Scientist: What does the surface under the binder look like?

Colleague: It is a broad patch of strands, helices and loops on an SseB family protein from Carbonactinospora thermoautotrophica, perhaps only one domain of it. Oily side chains cover much of the patch, with arginines and a few acids among them. The binder is a minibinder of 86 residues, and its starting design has no confident predicted pose there. Poses and binding effects alike are calculated estimates, which only experiments could confirm.

Scientist: These are the two sequences.
Target: MPDVFSVRPEPSSEAPQAGGVEPIVGEAALFYRGEGDGQRLVEAFRVSRVVLQVLEDPLRIVTLPVRGLSWVPVFTDPEGLARFLRARGEGDREARFVTVSGAHVLDVYLPALPGPMGVVVDPLSRSPVVLPPVSGIVPEEIAVDVTGRRVRPASR
Starting binder: MKLKFKFLYELAKSNDLSDEELEEYANILKDLYKEYQKLKNKSDKEEANKLRSQLIALAMAIFIQEKKKDDIIIKVDDEDVKIIKK

Here is the predicted structure of the unmutated complex.
Amino acid sequence: MPDVFSVRPEPSSEAPQAGGVEPIVGEAALFYRGEGDGQRLVEAFRVSRVVLQVLEDPLRIVTLPVRGLSWVPVFTDPEGLARFLRARGEGDREARFVTVSGAHVLDVYLPALPGPMGVVVDPLSRSPVVLPPVSGIVPEEIAVDVTGRRVRPASR
Amino acid sequence: MKLKFKFLYELAKSNDLSDEELEEYANILKDLYKEYQKLKNKSDKEEANKLRSQLIALAMAIFIQEKKKDDIIIKVDDEDVKIIKK
């Protein structure tokens, strides 16, 4: 049964629960207390399920510009996405979203986007997690180099 | 210059940083990245992970300071929409 554009989470793919039960939530808390570890944080993100808004026809995602880089916003629960959309003045519209692993975001979505990008988890929460686009966090082919080889071809 | 993870996080949360201070931290981030690139091929994974933890903490501190200005995080226009292939 192909359910390719559900507004609500489908039973075949379980959305993250409210209250932040995903592994990234616990490791983020340790990070904010000064007890965190970068490797554990990245590994926890990779195995966590996160929600992100998508736009269809064609398939697109929303990014946030900060400090000359673009950042993909993801959420540990759908309520966080709803709060984010409300802050943008879009709270009264239906939103389409997907639930994917953090590893899918890092290994599949980021390489398909133009230019190097980082990820921000729960950007309007009390405990956002920011994963910069560097080797050891994102795939090496999209990690930011000192040379800036991925400069946009704006001169075309 | 040596940056402790806890100090960077507490500094970012406790004060509104000026644009000049944020630029200084961005330059420190670039230097940490260069050092991390040198170390990632070494067998000492603990040292490399310490730098990775510092990179993440500094990036979080910068992002939190930009969030305090509030204009950048919640302003998304059509030019920021990207197409995912496949």

Scientist: The first variant makes four swaps in the binder: L22I and Y33F on helix 2, R52E on helix 3 and D80E on strand 1. Claim: it and the parent sequence bind the target about equally. True or false?

Colleague: False; the variant is predicted to bind worse. Neither sequence has a trustworthy pose, so contacts can't explain the drop. R52E is the most drastic swap, since it reverses a charge, but nothing isolates it. The starting design remains the parent sequence.

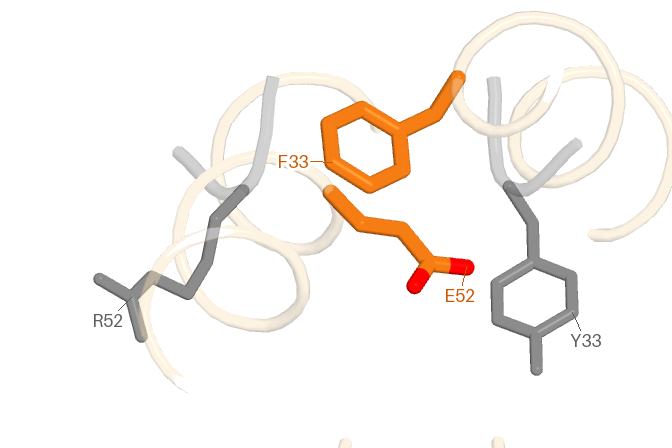
Close-up of R52E and Y33F in the binder, old side chains gray and new ones orange, with no residue of the blue target close enough to be drawn. In every panel, a dashed line is a polar contact in that particular model; only those that persist from model to model count as bonds in the text.

Scientist: Next, Y33F again, now with I73L in the loop before strand 1. Rate the pair: helps, hurts, or neutral?

Colleague: Helps, and by a large predicted margin, so both swaps carry forward. The parent sequence offers no reliable contacts to compare. In the variant, F33 packs against the target's L69, P132, V134 and V144, while L73 rests on its A87. Oily side chains probably suit this oily surface. Y33F was also in the losing variant before, so its company matters, and the gain can't be assigned to either swap.

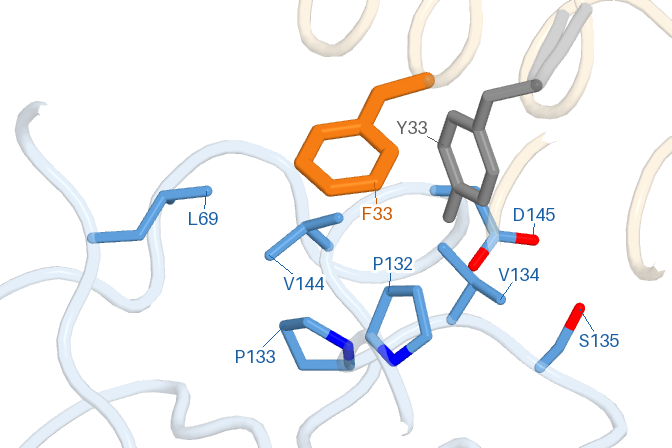
Close-up of Y33F, with target residues L69, P132, P133, V134, S135, V144 and D145.

Scientist: Verdict on F5L on helix 1, K30R on helix 2 and N49R on helix 3, made together?

Colleague: Beneficial, by a plain predicted margin, and all three are kept. N49 already hydrogen-bonds the target's D37 and Q39; R49 still bonds Q39 and adds a salt bridge with D37. K30 hardly meets the target's R67, whereas R30 hydrogen-bonds its backbone and packs on V151. L5 loses the contact F5 has with F31. The likeliest help is the positive charge facing D37, though the three swaps aren't separated.

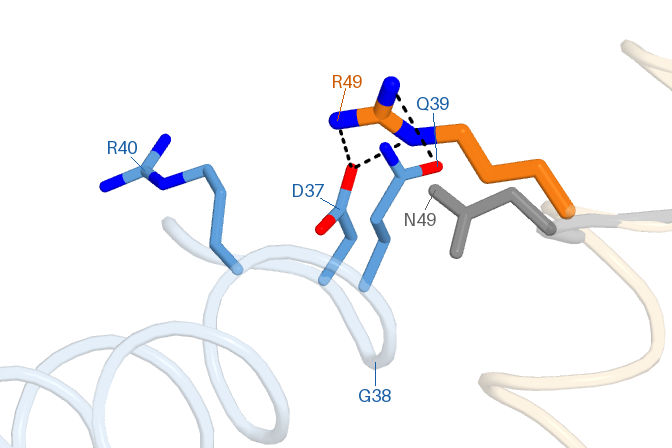
Close-up of N49R, with target residues D37, G38, Q39 and R40.

Scientist: Now R30W on helix 2, with R49Y, S53Y and A59M on helix 3. Claim: this variant and the parent sequence bind about equally. True or false?

Colleague: False; the variant is predicted to bind far worse, and its confident pose disappears. In the parent sequence, R30 holds the target's R67 backbone, R49 pairs with D37, S53 hydrogen-bonds the backbone of G38, and A59 packs on V130. Tyrosine at 49 has no charge to offer D37, which may be part of the loss, but four swaps at once hide the cause. None is kept.

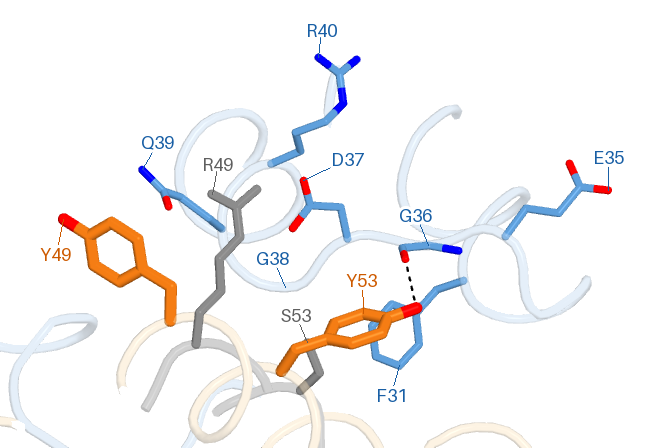
Close-up of S53Y and R49Y, with target residues F31, E35, G36, D37, G38, Q39 and R40.

Scientist: Rate K6M on helix 1, L22F on helix 2, R49M on helix 3 and V76A in a loop, as a set: helps, hurts, or neutral?

Colleague: Hurts, with a large predicted drop and no dependable pose left. Before the swaps, L22 lies against the target's R67, R49 pairs with D37, and V76 packs on V62 and R88. K6 has only a faint touch with R33, so it seems to have least to lose. Methionine at 49 can't form the salt bridge, a plausible contribution. The parent sequence stands.

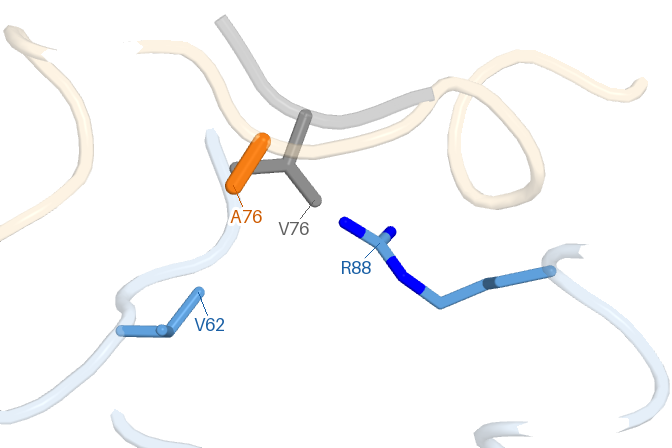
Close-up of V76A, with target residues V62 and R88.

Scientist: Verdict on L22K and Q37R on helix 2, R52N on helix 3 and K82R on strand 1?

Colleague: Detrimental, again by a wide predicted margin, and the pose is lost. In the parent sequence, L22 packs on the target's R67, and Q37 hydrogen-bonds the backbone of D145. R52 bonds Q39 and packs on I137. K82 pairs backbone to backbone with I61 and covers P114 and M117. Lysine at 22 would bring a positive charge towards positive R67, which may repel, but the set doesn't single it out. Nothing carries over.

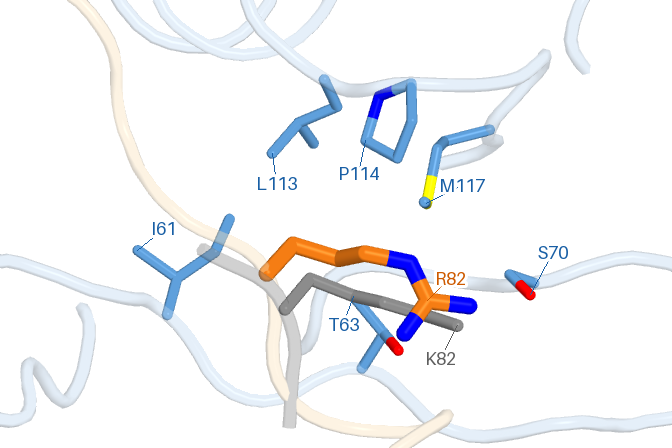
Close-up of K82R, with target residues I61, T63, S70, L113, P114 and M117.

Scientist: Then R30K and Y36Q on helix 2, A59E on helix 3 and K85D near the C-terminus. Claim: variant and parent sequence bind about equally. True or false?

Colleague: False; the variant is predicted to be much the weaker binder, with no confident pose. The parent's Y36 packs on the target's V134, S135 and D145 and hydrogen-bonds the backbone of S135. A59 sits on V130, R30 holds the R67 backbone, and K85 has no lasting contact. A charged glutamate is a poor match for oily V130, a possible reason among several. The parent sequence is unchanged.

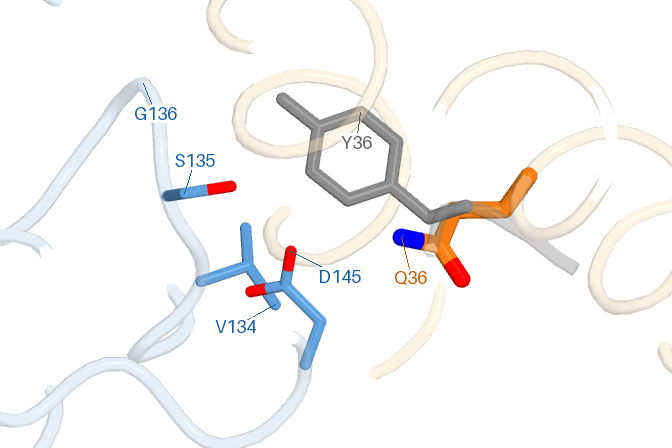
Close-up of Y36Q, the variant laid onto the earlier design's pose, with target residues V134, S135, G136 and D145.

Scientist: Rate R30E and K40R on helix 2 with I83L in the C-terminal loop: helps, hurts, or neutral?

Colleague: Helps, by a plain predicted margin, and all three become part of the parent sequence. E30 gives up R30's contacts with the target's R67 and V151 and lies against R152 instead. R40 keeps K40's contacts with S135 and adds a salt bridge with E140. L83 still packs on P58 but leaves R60. Nearby, the binder's E23 gains a salt bridge with R152. An acid at 30 plausibly suits the arginines there, though the swaps aren't tested singly.

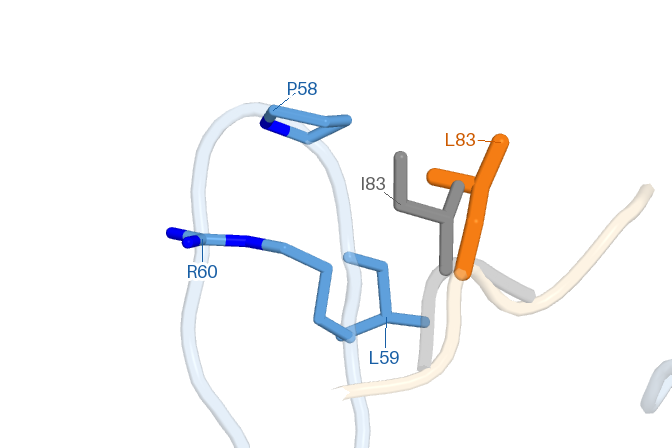
Close-up of I83L, with target residues P58, L59 and R60.

Scientist: Verdict on K34A on helix 2 plus V81S on strand 1?

Colleague: Detrimental, by a plain predicted margin; neither is kept. Residue 34 has no steady target contact before or after, so V81S is the likelier cause. V81 packs on the target's L55 and R60; S81 keeps R60, adding a hydrogen bond, but loses L55. Small, polar serine probably covers oily surface less well. Elsewhere, the binder's F33 also comes away from P132, and I64 from P128.

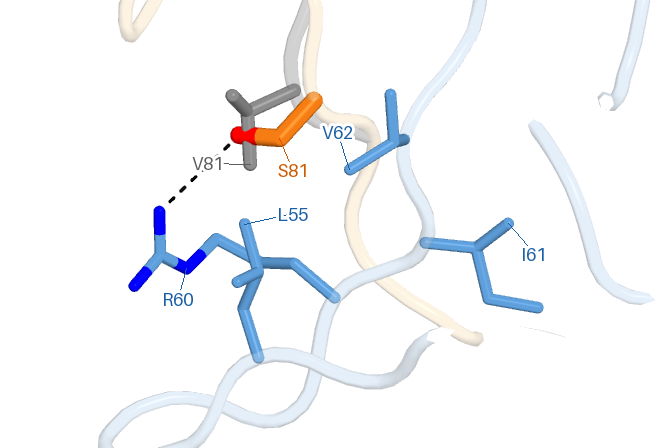
Close-up of V81S, with target residues L55, R60, I61 and V62.

Scientist: Four more together: Y9M on helix 1, A26M on helix 2, K67Q at the end of helix 3 and V76K in the loop. Claim: the variant and the parent sequence bind about equally. True or false?

Colleague: False; the variant is predicted to bind better, and all four swaps carry forward. M9 keeps Y9's contact with the target's Y32 and adds F31. A26 touches only R152, while M26 also reaches R67 and L69. Q67 hydrogen-bonds the backbones of L124 and S125, where K67 bonds only S125. K76 gives up V62 for a faint touch on P65. The longer side chain at 26 may account for some of the gain, but credit stays shared.

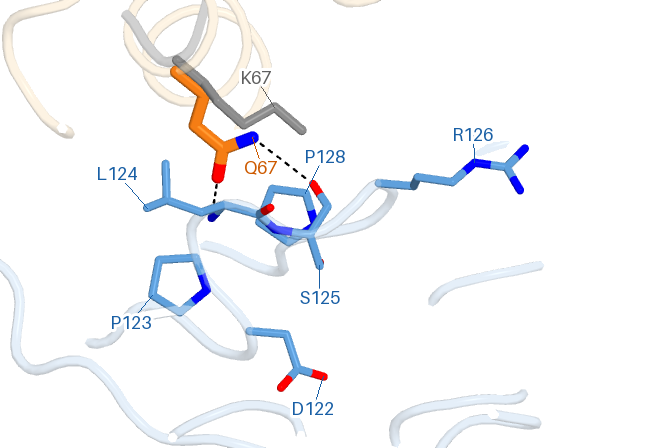
Close-up of K67Q, with target residues D122, P123, L124, S125, R126 and P128.

Scientist: Rate F33T and Y36F on helix 2 with Q67N on helix 3: helps, hurts, or neutral?

Colleague: Hurts, by a plain predicted margin, so the parent sequence stays. F33 packs on the target's P132, V134 and V151; T33 keeps only V151. F36 still packs on V134 and D145 but loses Y36's hydrogen bond to the S135 backbone, having no hydroxyl. N67 still rests on L124 without Q67's hydrogen bonds. Each site gives something up, and the shares can't be told apart.

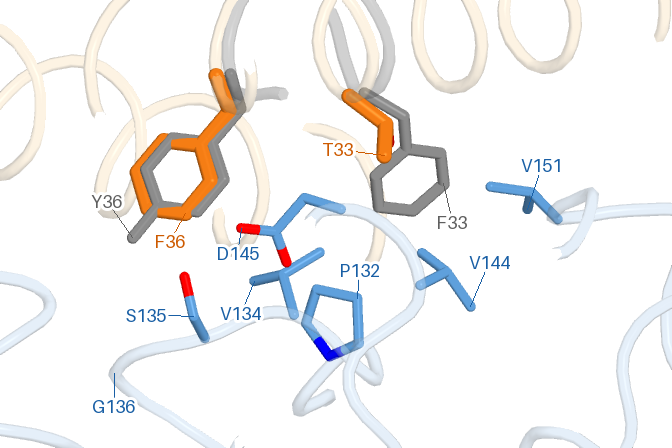
Close-up of Y36F and F33T, with target residues P132, V134, S135, G136, V144, D145 and V151.

Scientist: Verdict on K13R on helix 1, F33Y on helix 2 and D78E in the loop before strand 1?

Colleague: Neutral; the predicted binding is about the same, and the swaps aren't adopted. Y33 packs on the same three target residues as F33: P132, V134 and V151. R13 drops K13's slight touch on Y32, while E78 packs on P65, where D78 only grazes T63. Tyrosine keeps the aromatic ring, which probably explains why the contacts at 33 hold.

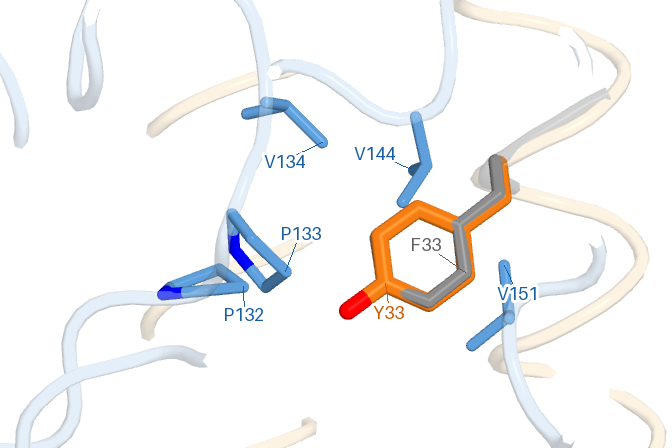
Close-up of F33Y, with target residues P132, P133, V134, V144 and V151.

Scientist: Next, Q37Y on helix 2 with R49Q and E66Y on helix 3. Claim: this variant and the parent sequence bind about equally. True or false?

Colleague: False; the variant is predicted to bind worse, and the parent sequence is retained. Y37 keeps Q37's contact with the target's D145 and adds V146. Q49 hydrogen-bonds Q39 but loses R49's salt bridge with D37. Y66 still packs on V66 and R67 but loses E66's salt bridge with R67. Two missing charge pairs are a reasonable explanation, though not a proven one.

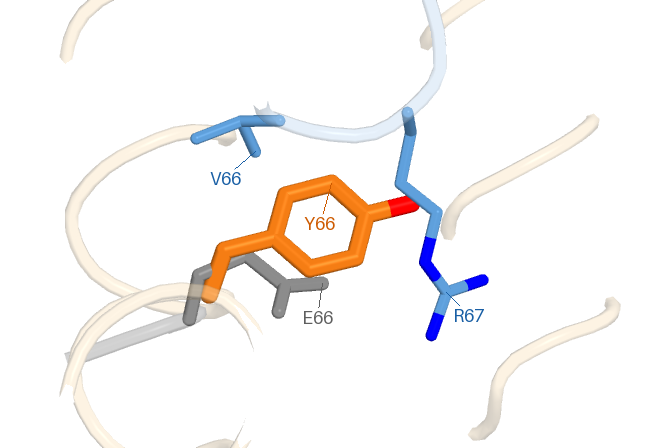
Close-up of E66Y, with target residues V66 and R67.

Scientist: Rate Q37P on helix 2, L73F in the loop and D80S on strand 1: helps, hurts, or neutral?

Colleague: Hurts, by a plain predicted margin; none is kept. P37 packs on the target's D145 just as Q37 does, and F73 keeps A87 and L124 while adding R88. S80 hydrogen-bonds R60 but loses D80's salt bridge with it, along with the packing on L55. Serine has no charge for R60, a likely cost. The binder's L83 and I84 also lose contacts with A112.

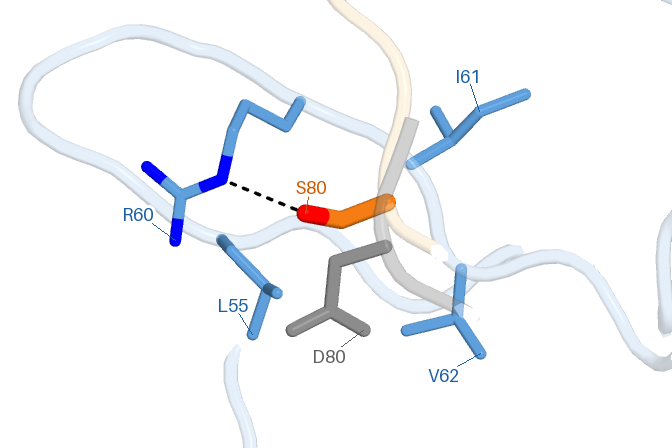
Close-up of D80S, with target residues L55, R60, I61 and V62.

Scientist: Verdict on E30N and R40Y on helix 2 with E79D in the loop?

Colleague: Detrimental, by a plain predicted margin, so the parent sequence holds. E30 has a salt bridge with the target's R152; N30 only brushes it. Y40 packs on S135, where R40 has a faint touch on D145. D79 keeps E79's salt bridge with R88 but loses the backbone hydrogen bonds to T63 and the packing on T63 and P65. Uncharged asparagine can't replace the pairing with R152, which may be part of the cost.

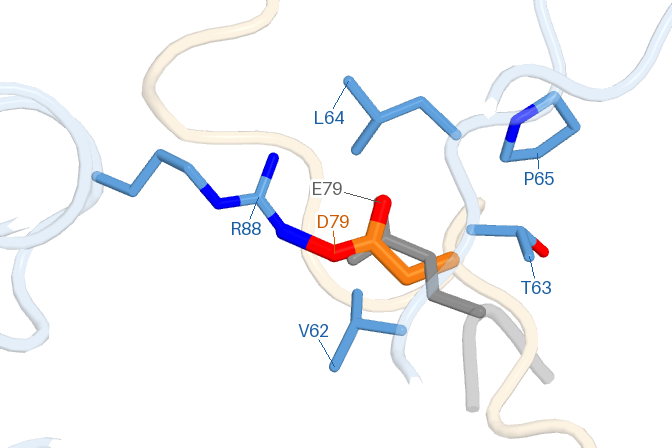
Close-up of E79D, with target residues V62, T63, L64, P65 and R88.

Scientist: Now L55F and Q67E on helix 3 with L83K in the C-terminal loop. Claim: variant and parent sequence bind about equally. True or false?

Colleague: False; the variant is predicted to bind far worse, and it is dropped. L83 packs on the target's L59, I61, Y109, A112 and L113 and pairs backbone to backbone with L59. K83 keeps none of that and packs on P58. F55 holds V134 and adds P132, while E67 loses the hydrogen bond to S125. A charged lysine suits that mostly oily cluster poorly, so L83K is the leading suspect, not an isolated cause.

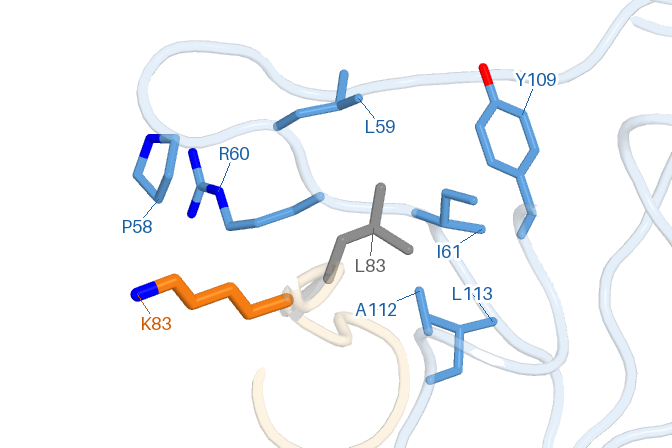
Close-up of L83K, with target residues P58, L59, R60, I61, Y109, A112 and L113.

Scientist: Rate R49Y, R52N and I56L, all on helix 3: helps, hurts, or neutral?

Colleague: Hurts, with a large predicted loss and no confident pose. In the parent sequence, R49 pairs with the target's D37, R52 hydrogen-bonds Q39 and packs on G136 and I137, and I56 packs on F31, G38, P132 and I137. Both arginine swaps remove a positive charge, the more obvious change, but I56L can't be cleared. All three are left out.

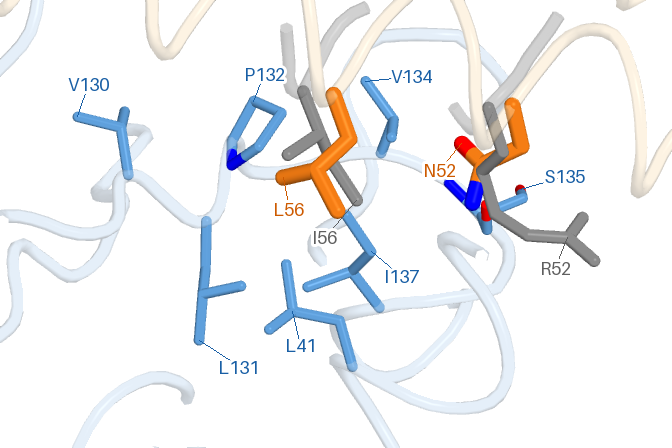
Close-up of I56L and R52N, with target residues L41, V130, L131, P132, V134, S135 and I137.

Scientist: Last, L22F on helix 2 with K76Q in the loop. Verdict?

Colleague: Detrimental, by a plain predicted margin; neither is adopted. F22 packs on the target's R67 just as L22 does, and Q76 loses only K76's faint touch on P65, so the contacts at these sites don't explain the result. Elsewhere, the binder's D19 loses its salt bridge with R67, and M26 leaves L69. Bulkier phenylalanine might disturb those neighbours, but that is a guess.

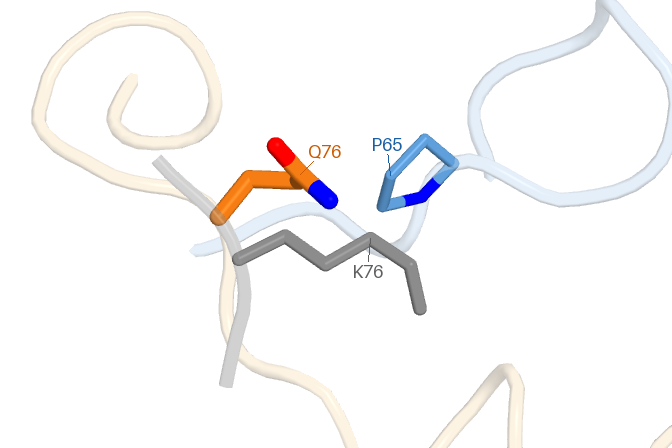
Close-up of K76Q, with target residue P65.

Scientist: Which sequence finishes best?

Colleague: The variant that brought in Y9M, A26M, K67Q and V76K, on top of the swaps kept earlier. It is predicted to bind far better than the starting design, with a confident pose.
Final binder: MKLKLKFLMELAKSNDLSDEELEEYMNILEDLFKEYQKLRNKSDKEEARKLRSQLIALAMAIFIQEQKKDDILIKKDDEDVKLIKK

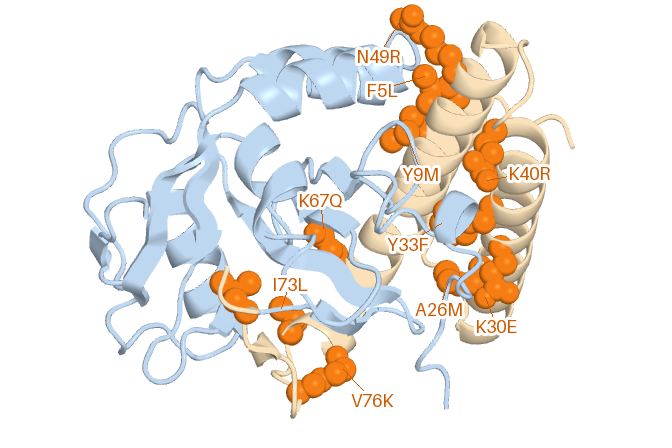
The whole final complex, target pale blue and binder pale orange, with the side chains that differ from the start shown as orange spheres.

Scientist: So what does this target want from a binder?

Colleague: The predictions favor matching charge at the polar spots and oily side chains between them. On helix 3, they favor arginine at 49 for the target's D37 and at 52 for Q39; every variant replacing either ranks lower, always alongside other swaps. Acids suit the target's arginines: E30 for R152, E66 for R67, E79 for R88 and D80 for R60. Length seems to count too, since E79D keeps its salt bridge but loses other contacts.

Scientist: And the oily positions?

Colleague: Position 33 wants an aromatic ring, with phenylalanine and tyrosine about equal in the one close comparison. Y36 offers both a ring and a hydrogen bond to S135. L83 fills an oily cluster where lysine looks costly, and V81 is favored over serine. Leucine at 22 outranks isoleucine, phenylalanine and lysine, though only in mixed sets. Methionine at 26 and glutamine at 67 arrived together, so their separate worth is open.

Scientist: What should be avoided?

Colleague: Removing a charge that has a partner, putting a charge against oily surface, and crowding A59, where both methionine and glutamate came in variants that lost the pose. Contact alone is no guarantee: Y37 and P37 both keep D145, yet their variants rank lower. Most swaps were tested in groups, so these are leanings to test one at a time.